The target is an HTH arsR-type domain-containing protein from bacteria.

Target sequence: MVEHTELDLVFHALGDATRRRMLSELAGGEKTVTRLAEPYAISLAAASKHIKALESAGLIEREVRGRTHICRLSPRPLAEAYRWLSFYEGFWNERLDALERALHEDDRARRKSTEEGEQT

Starting minibinder sequence: SPSLKERFRILKFWLAQIWLKVEAREYGPEAVKEDLEKLLEQLDEFPENEDAKEIKRNVEEVLREA

Every structure and binding effect described here is a computer prediction, not a measurement.

Round 1 makes Leu15Trp in the binder's first helix, and the variant is expected to be a much weaker binder than the starting design. Leu15 sits against a hydrophobic patch formed by target Leu14, Ala81, Tyr82 and Leu85. With tryptophan, the binder can no longer be placed reliably on the target, possibly because the indole is too bulky for the patch. The starting sequence remains the working design.

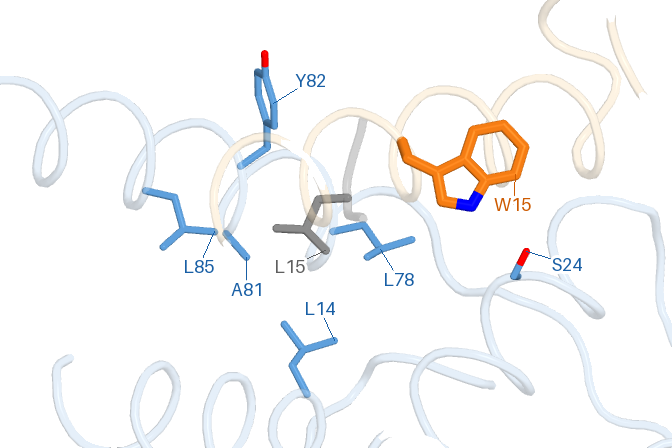
Leu15Trp, overlaid on the earlier design's pose, with the old side chain in gray, the new one in orange and target residues, including Leu14, Ala81, Tyr82 and Leu85, in blue. In every panel, a dashed line is a polar contact in that particular model; the description keeps to bonds found in a majority of the models.

In round 2, Ile18Val is predicted to boost binding and enters the working design. Isoleucine rests on target Leu23 and Ser24, whereas valine, a carbon smaller, only grazes Ser24, Ala27, Leu73 and Leu78. Binder Trp14 gains contact with target Leu14 and Leu23, while binder Leu15 loses target Leu14 and Leu85. The benefit may come from letting the helix settle differently, since valine itself touches so little.

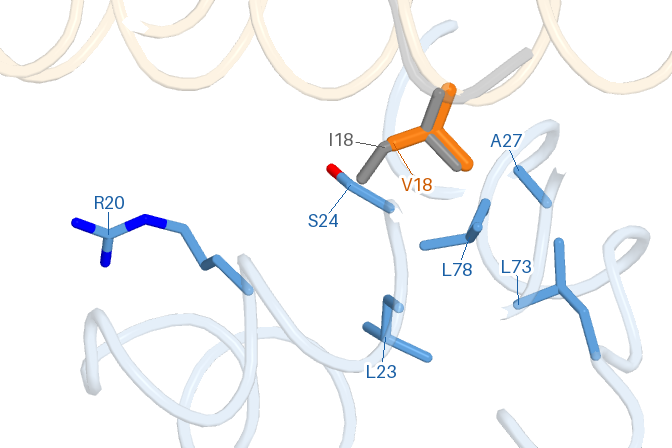
Ile18Val beside target Leu23, Ser24, Ala27, Leu73 and Leu78.

Trp19Leu, in round 3, is expected to help greatly and is carried forward. Tryptophan lies against target Pro75 and Ala79. Leucine keeps Ala79 and trades Pro75 for Leu78 and Tyr82, which suggests that a compact, branched side chain nests better among these nonpolar groups. Toward the start of the helix, binder Leu4 picks up target Leu96, and binder Phe8 moves from target Tyr88 to Trp92.

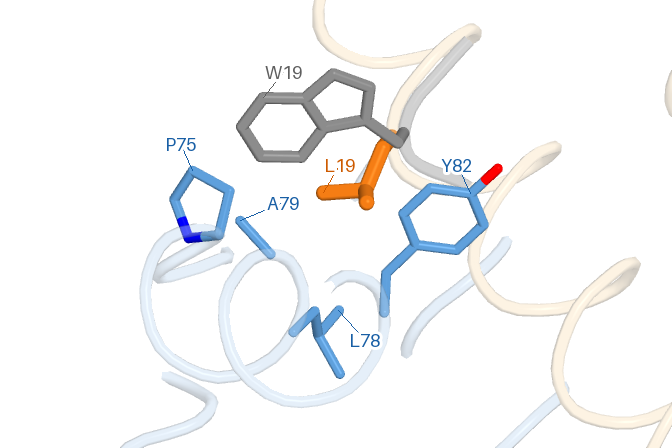
Trp19Leu with target Pro75, Leu78, Ala79 and Tyr82.

Round 4 combines Lys5Ser/Phe8Ile/Trp14Lys/Val18Tyr, which scores far below the working design and is dropped. Beforehand, binder Lys5 forms a salt bridge with target Asp97, Phe8 covers target Leu85, Glu89 and Trp92, and Trp14 lies across target Leu14, Arg20 and Leu23 while hydrogen bonding to Ser24. No dependable bound structure emerges for the variant. Losing the charge pair, losing the rings or crowding position 18 could each contribute, and their effects cannot be separated.

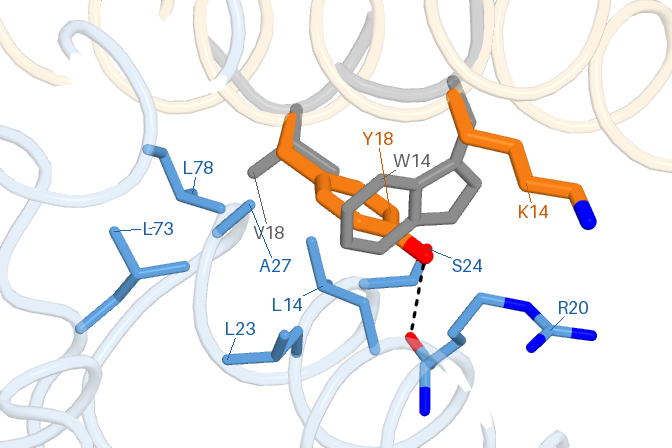
Val18Tyr and Trp14Lys near target Leu14, Arg20, Leu23, Ser24 and Leu78.

Arg25Gly, in round 5, is predicted to diminish binding sharply and is not kept. The arginine lies along target Gly28 and Gly29, where a helix gives way to a loop, and hydrogen bonds to the Gly28 backbone. With glycine, the binder's position becomes uncertain. Glycine has no side chain to cover that spot and tends to destabilize helices, either of which could explain the loss.

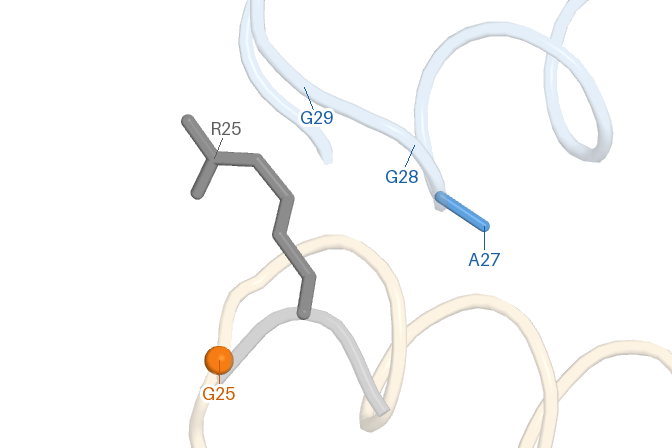
Arg25Gly, superimposed on the earlier pose, with target Ala27, Gly28 and Gly29.

Round 6 brings Arg9Met, which is predicted to be tolerated without any gain, so Arg9 stays. Arginine and methionine both only brush target Glu89, suggesting that the charge here contributes little. Binder Lys12 loses its contact with target Leu85 at no evident cost.

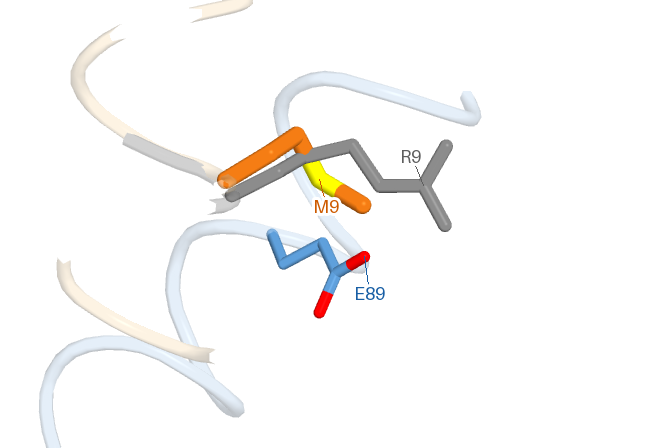
Arg9Met opposite target Glu89.

With Lys5Arg/Phe8Leu/Arg9Asp/Val18Ile, the round 7 variant is expected to be a far weaker binder and is discarded. Its placement is too uncertain to read new contacts. Isoleucine undoes the gain of round 2, leucine removes the ring that lies against target Leu85 and Trp92, and aspartate may repel target Glu89. Arginine could in principle preserve the salt bridge to target Asp97, but no mutation can be singled out or cleared.

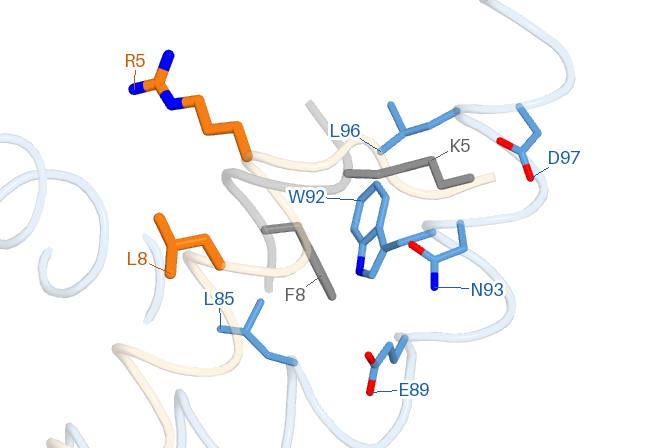
Lys5Arg and Phe8Leu, overlaid on the earlier pose, with target Leu85, Glu89, Trp92 and Asp97.

Leu11Glu/Leu15Tyr/Ala16Phe/Lys21Met, in round 8, is predicted to be severely damaging, leaving the working design unchanged. Binder Leu11 nestles against target Phe11 and Leu85, while glutamate finds no lasting partner. Tyr15 keeps leucine's contacts with target Leu78, Ala81 and Tyr82 and extends to Phe11, Leu14 and Leu85. Phe16 meets target Tyr82 as alanine does, and Met21 lacks lysine's hydrogen bond to the target Ser24 backbone. A charge facing a hydrophobic patch is a plausible culprit, though it is not isolated, and tyrosine's wider reach does not rescue the combination.

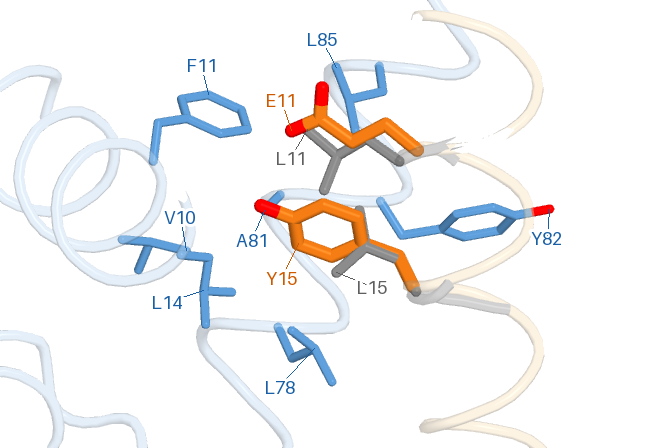
Leu15Tyr and Leu11Glu among target Phe11, Leu14, Leu78, Tyr82 and Leu85.

In round 9, Lys21Leu scores level with the working design, which keeps its lysine. Leucine retains the contact with target Ala27 but cannot hydrogen bond to the Ser24 backbone. Meanwhile, binder Trp14 and Val18 settle against target Leu78, and binder Lys12 reaches target Ser86. Either the hydrogen bond is worth little or the added packing may offset its loss.

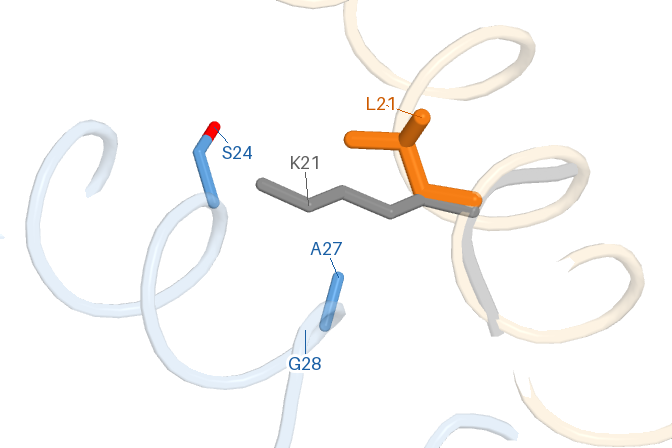
Lys21Leu next to target Ser24, Ala27 and Gly28.

Round 10 introduces Lys12Met, which is expected to hurt and is set aside. Lysine does two jobs, laying its hydrocarbon stem on target Tyr82 and Leu85 and pairing its charged tip with Glu89. Methionine preserves the packing and adds target Ser86, so the missing salt bridge is the likely cost.

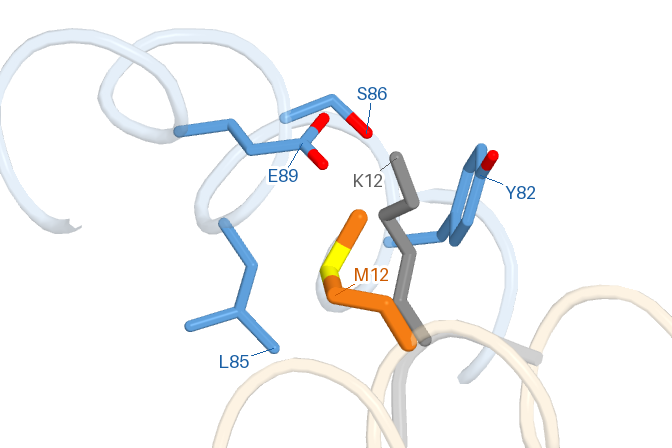
Lys12Met with target Tyr82, Leu85, Ser86 and Glu89.

Leu19Arg, in round 11, is predicted to diminish binding, and leucine is retained. Arginine gives up target Leu78, Ala79 and Tyr82 without establishing another contact, probably because this largely nonpolar site offers little to a charged group. Elsewhere, binder Leu4 leaves target Leu96, while binder Phe8 and Lys12 gain target Tyr88 and Ser86, respectively.

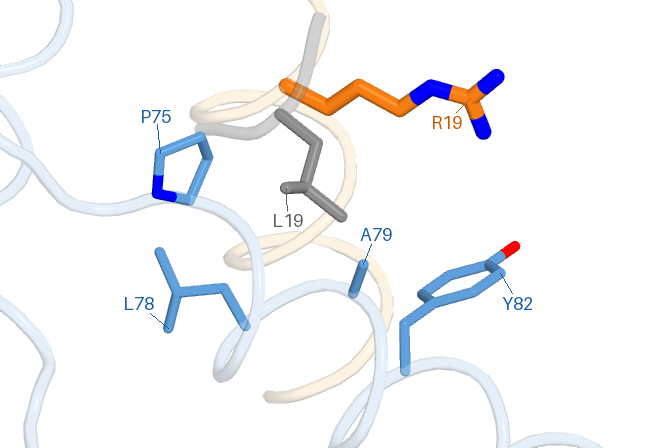
Leu19Arg near target Pro75, Leu78, Ala79 and Tyr82.

In round 12, Arg25Lys is predicted to be neutral and is not adopted. Lysine still leans on target Gly28 but loses the backbone hydrogen bond and the Gly29 contact, and binder Phe8 parts from target Trp92. Set beside the glycine result, this suggests that a long, helix-friendly side chain, perhaps with a positive charge, matters more than arginine's particular hydrogen bond.

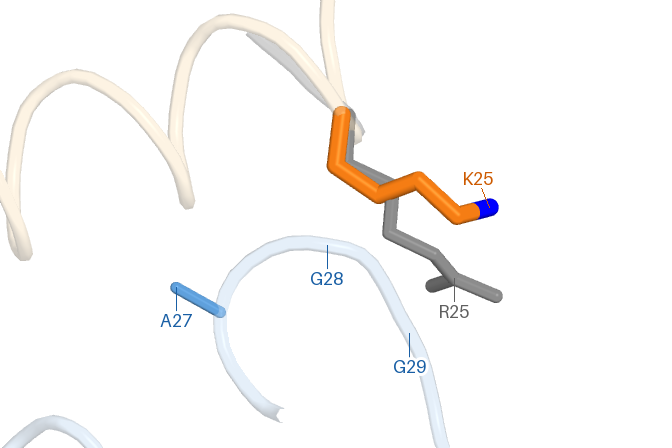
Arg25Lys alongside target Ala27, Gly28 and Gly29.

Round 13 makes Leu19Phe, which scores below the working design and is dropped. Both side chains touch target Leu78, Ala79 and Tyr82, so the contacts do not explain the difference. Since tryptophan also trails leucine here, a flat, rigid ring may simply fit this surface less well.

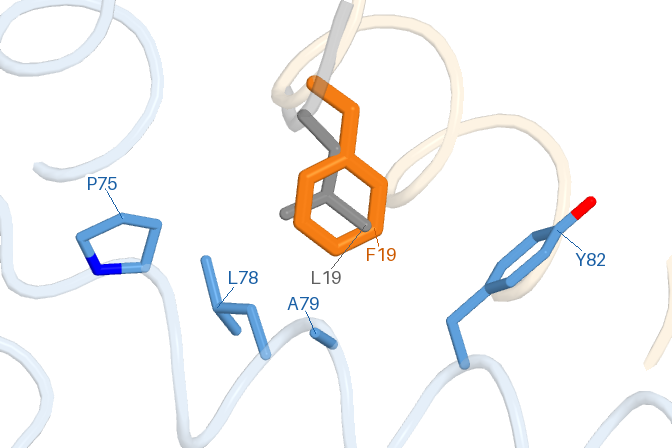
Leu19Phe with target Pro75, Leu78, Ala79 and Tyr82.

Leu15Tyr/Lys21Tyr/Arg25Lys/Gln42Ile, in round 14, is expected to hurt badly and is not carried forward. The variant yields no trustworthy bound arrangement. Arg25Lys is tolerated alone, and Gln42, in the binder's second helix, has no persistent target contact to lose. Suspicion therefore falls on the tyrosines, one replacing the leucine against target Leu78, Ala81 and Tyr82, the other the lysine beside target Ser24 and Ala27. Crowding at position 15 would agree with round 1, but remains unproven.

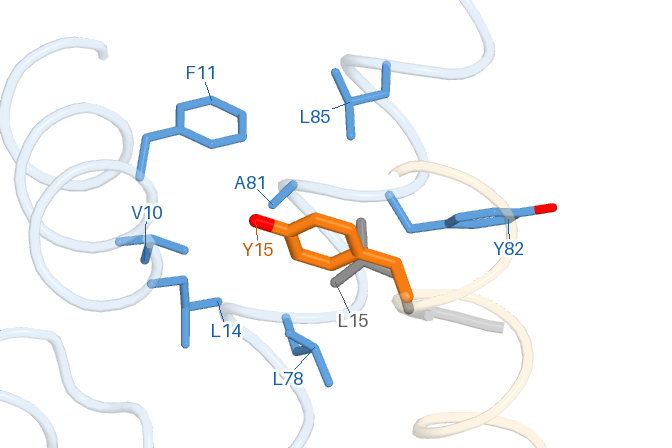
Leu15Tyr amid target Phe11, Leu14, Leu78, Ala81, Tyr82 and Leu85.

Round 15 joins Lys5Arg/Arg9Tyr/Lys12Ala/Leu19Asn, a set that is predicted to be highly damaging and is discarded. Arg5 maintains the salt bridge to target Asp97, Tyr9 hydrogen bonds to target Asn93, and binder Leu11 and Leu15 gain target Leu14 and Leu85, respectively. However, Ala12 cannot pair with target Glu89 and scarcely reaches Tyr82 or Leu85, while polar Asn19 only skims the site that leucine fills. These losses probably outweigh the gains, in keeping with the single mutations at positions 12 and 19.

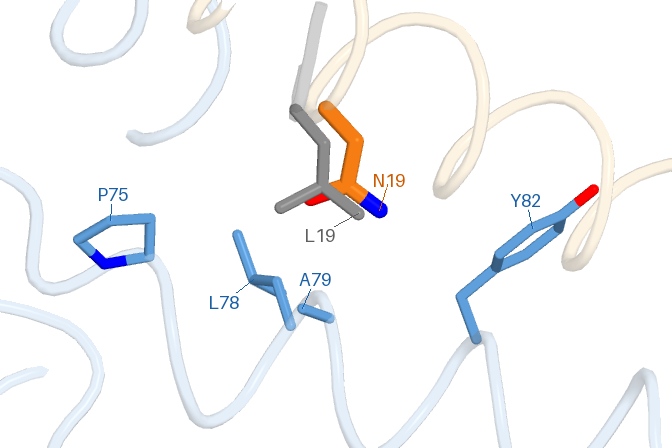
Leu19Asn beside target Pro75, Leu78, Ala79 and Tyr82.

With Lys12Gln, the round 16 variant is expected to be a weaker binder, so lysine stays. Glutamine remains against target Leu85, loses Tyr82 and replaces the salt bridge to Glu89 with a hydrogen bond. A neutral amide appears to be an incomplete substitute for lysine's charge and longer stem.

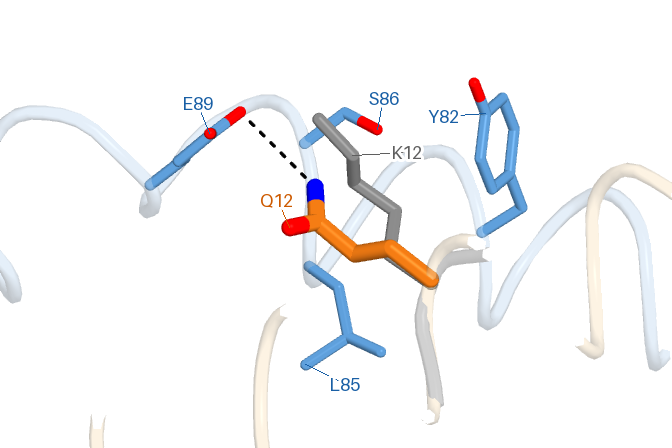
Lys12Gln near target Tyr82, Leu85, Ser86 and Glu89.

In round 17, Ile10Val/Trp14Tyr/Glu48Asp/Glu65Gln is predicted to be advantageous, and the variant becomes the working design. Like tryptophan, Tyr14 lies against target Leu14 and Arg20, but it gives up Leu23 and hydrogen bonds to the Arg20 backbone instead of Ser24. Binder Leu11 gains target Leu14 and binder Lys12 gains target Ser86, while binder Leu4 loses target Leu96. Binder positions 10, 48 and 65 make no sustained target contact before or after. Tyr14 is thus the only new residue directly engaging the target, but the others could act through the fold, so the credit belongs to the set.

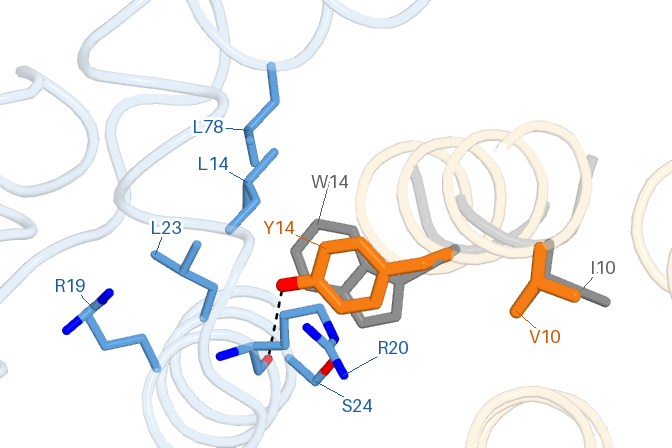
Trp14Tyr and Ile10Val with target Leu14, Arg20, Leu23 and Ser24.

Lys12Leu, in round 18, scores below this working design and is not kept. Lysine touches target Tyr82, Ser86 and Glu89, and leucine touches Tyr82, Leu85 and Glu89 but forms no salt bridge. Binder Leu11 also slips off target Leu14. As with methionine, nonpolar packing seems unable to make up for the charge.

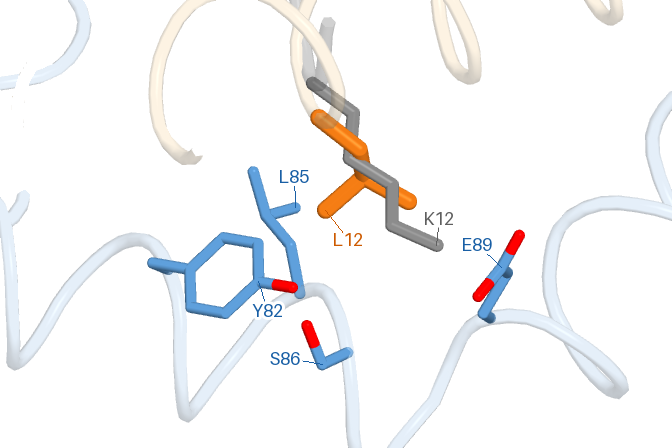
Lys12Leu opposite target Tyr82, Leu85, Ser86 and Glu89.

The best design overall comes from round 17 and carries Ile10Val/Trp14Tyr/Ile18Val/Trp19Leu/Glu48Asp/Glu65Gln. It is expected to be a much stronger binder than the starting design, and its interface is modelled with confidence.

Final sequence: SPSLKERFRVLKFYLAQVLLKVEAREYGPEAVKEDLEKLLEQLDEFPDNEDAKEIKRNVEEVLRQA

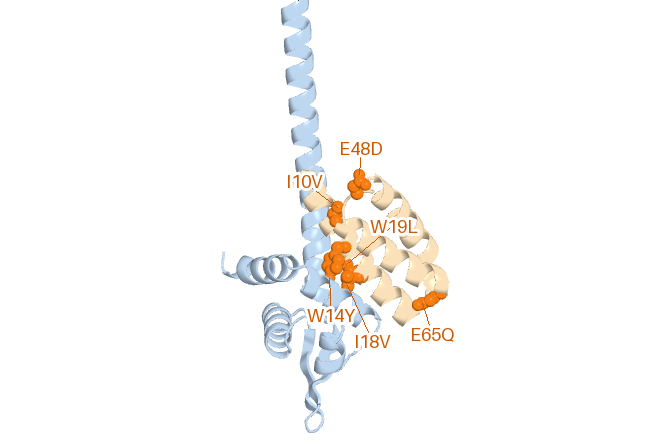
The whole final complex, with the target in pale blue, the binder in pale orange and side chains that differ from the start as orange spheres.

The predictions favor a binder whose first helix lays medium-sized aliphatic side chains on the target's hydrophobic surface. Binder Leu11 meets target Phe11, Leu14 and Leu85, binder Leu15 and Leu19 share target Leu78 and Tyr82, and binder Val18, preferred over isoleucine, also rests on Leu78. Aromatic residues flank this core, with Phe8 over target Leu85 and Tyr14 against target Leu14 and Arg20, although neither position is varied alone.

Among the polar contacts, the clearest predicted preference is for lysine at binder position 12, paired with target Glu89. Position 25 accepts arginine or lysine beside target Gly28, while position 9 tolerates methionine and position 21 leucine. The modelled interface also links binder Gln17 to target Ser24 by a hydrogen bond, and Asp51 and Glu54 of the binder's third helix to target Arg20 and Arg21 by salt bridges, all of untested importance.

In the binder, the predictions disfavor tryptophan at 15, aromatic residues or arginine at 19, uncharged replacements at 12 and glycine at 25. Glutamate at 11, tyrosine at 15 or 18 and asparagine at 19 are also suspect, though they appear only in combinations. Overall, they favor a snug nonpolar fit over added bulk in the center, with complementary charges around it.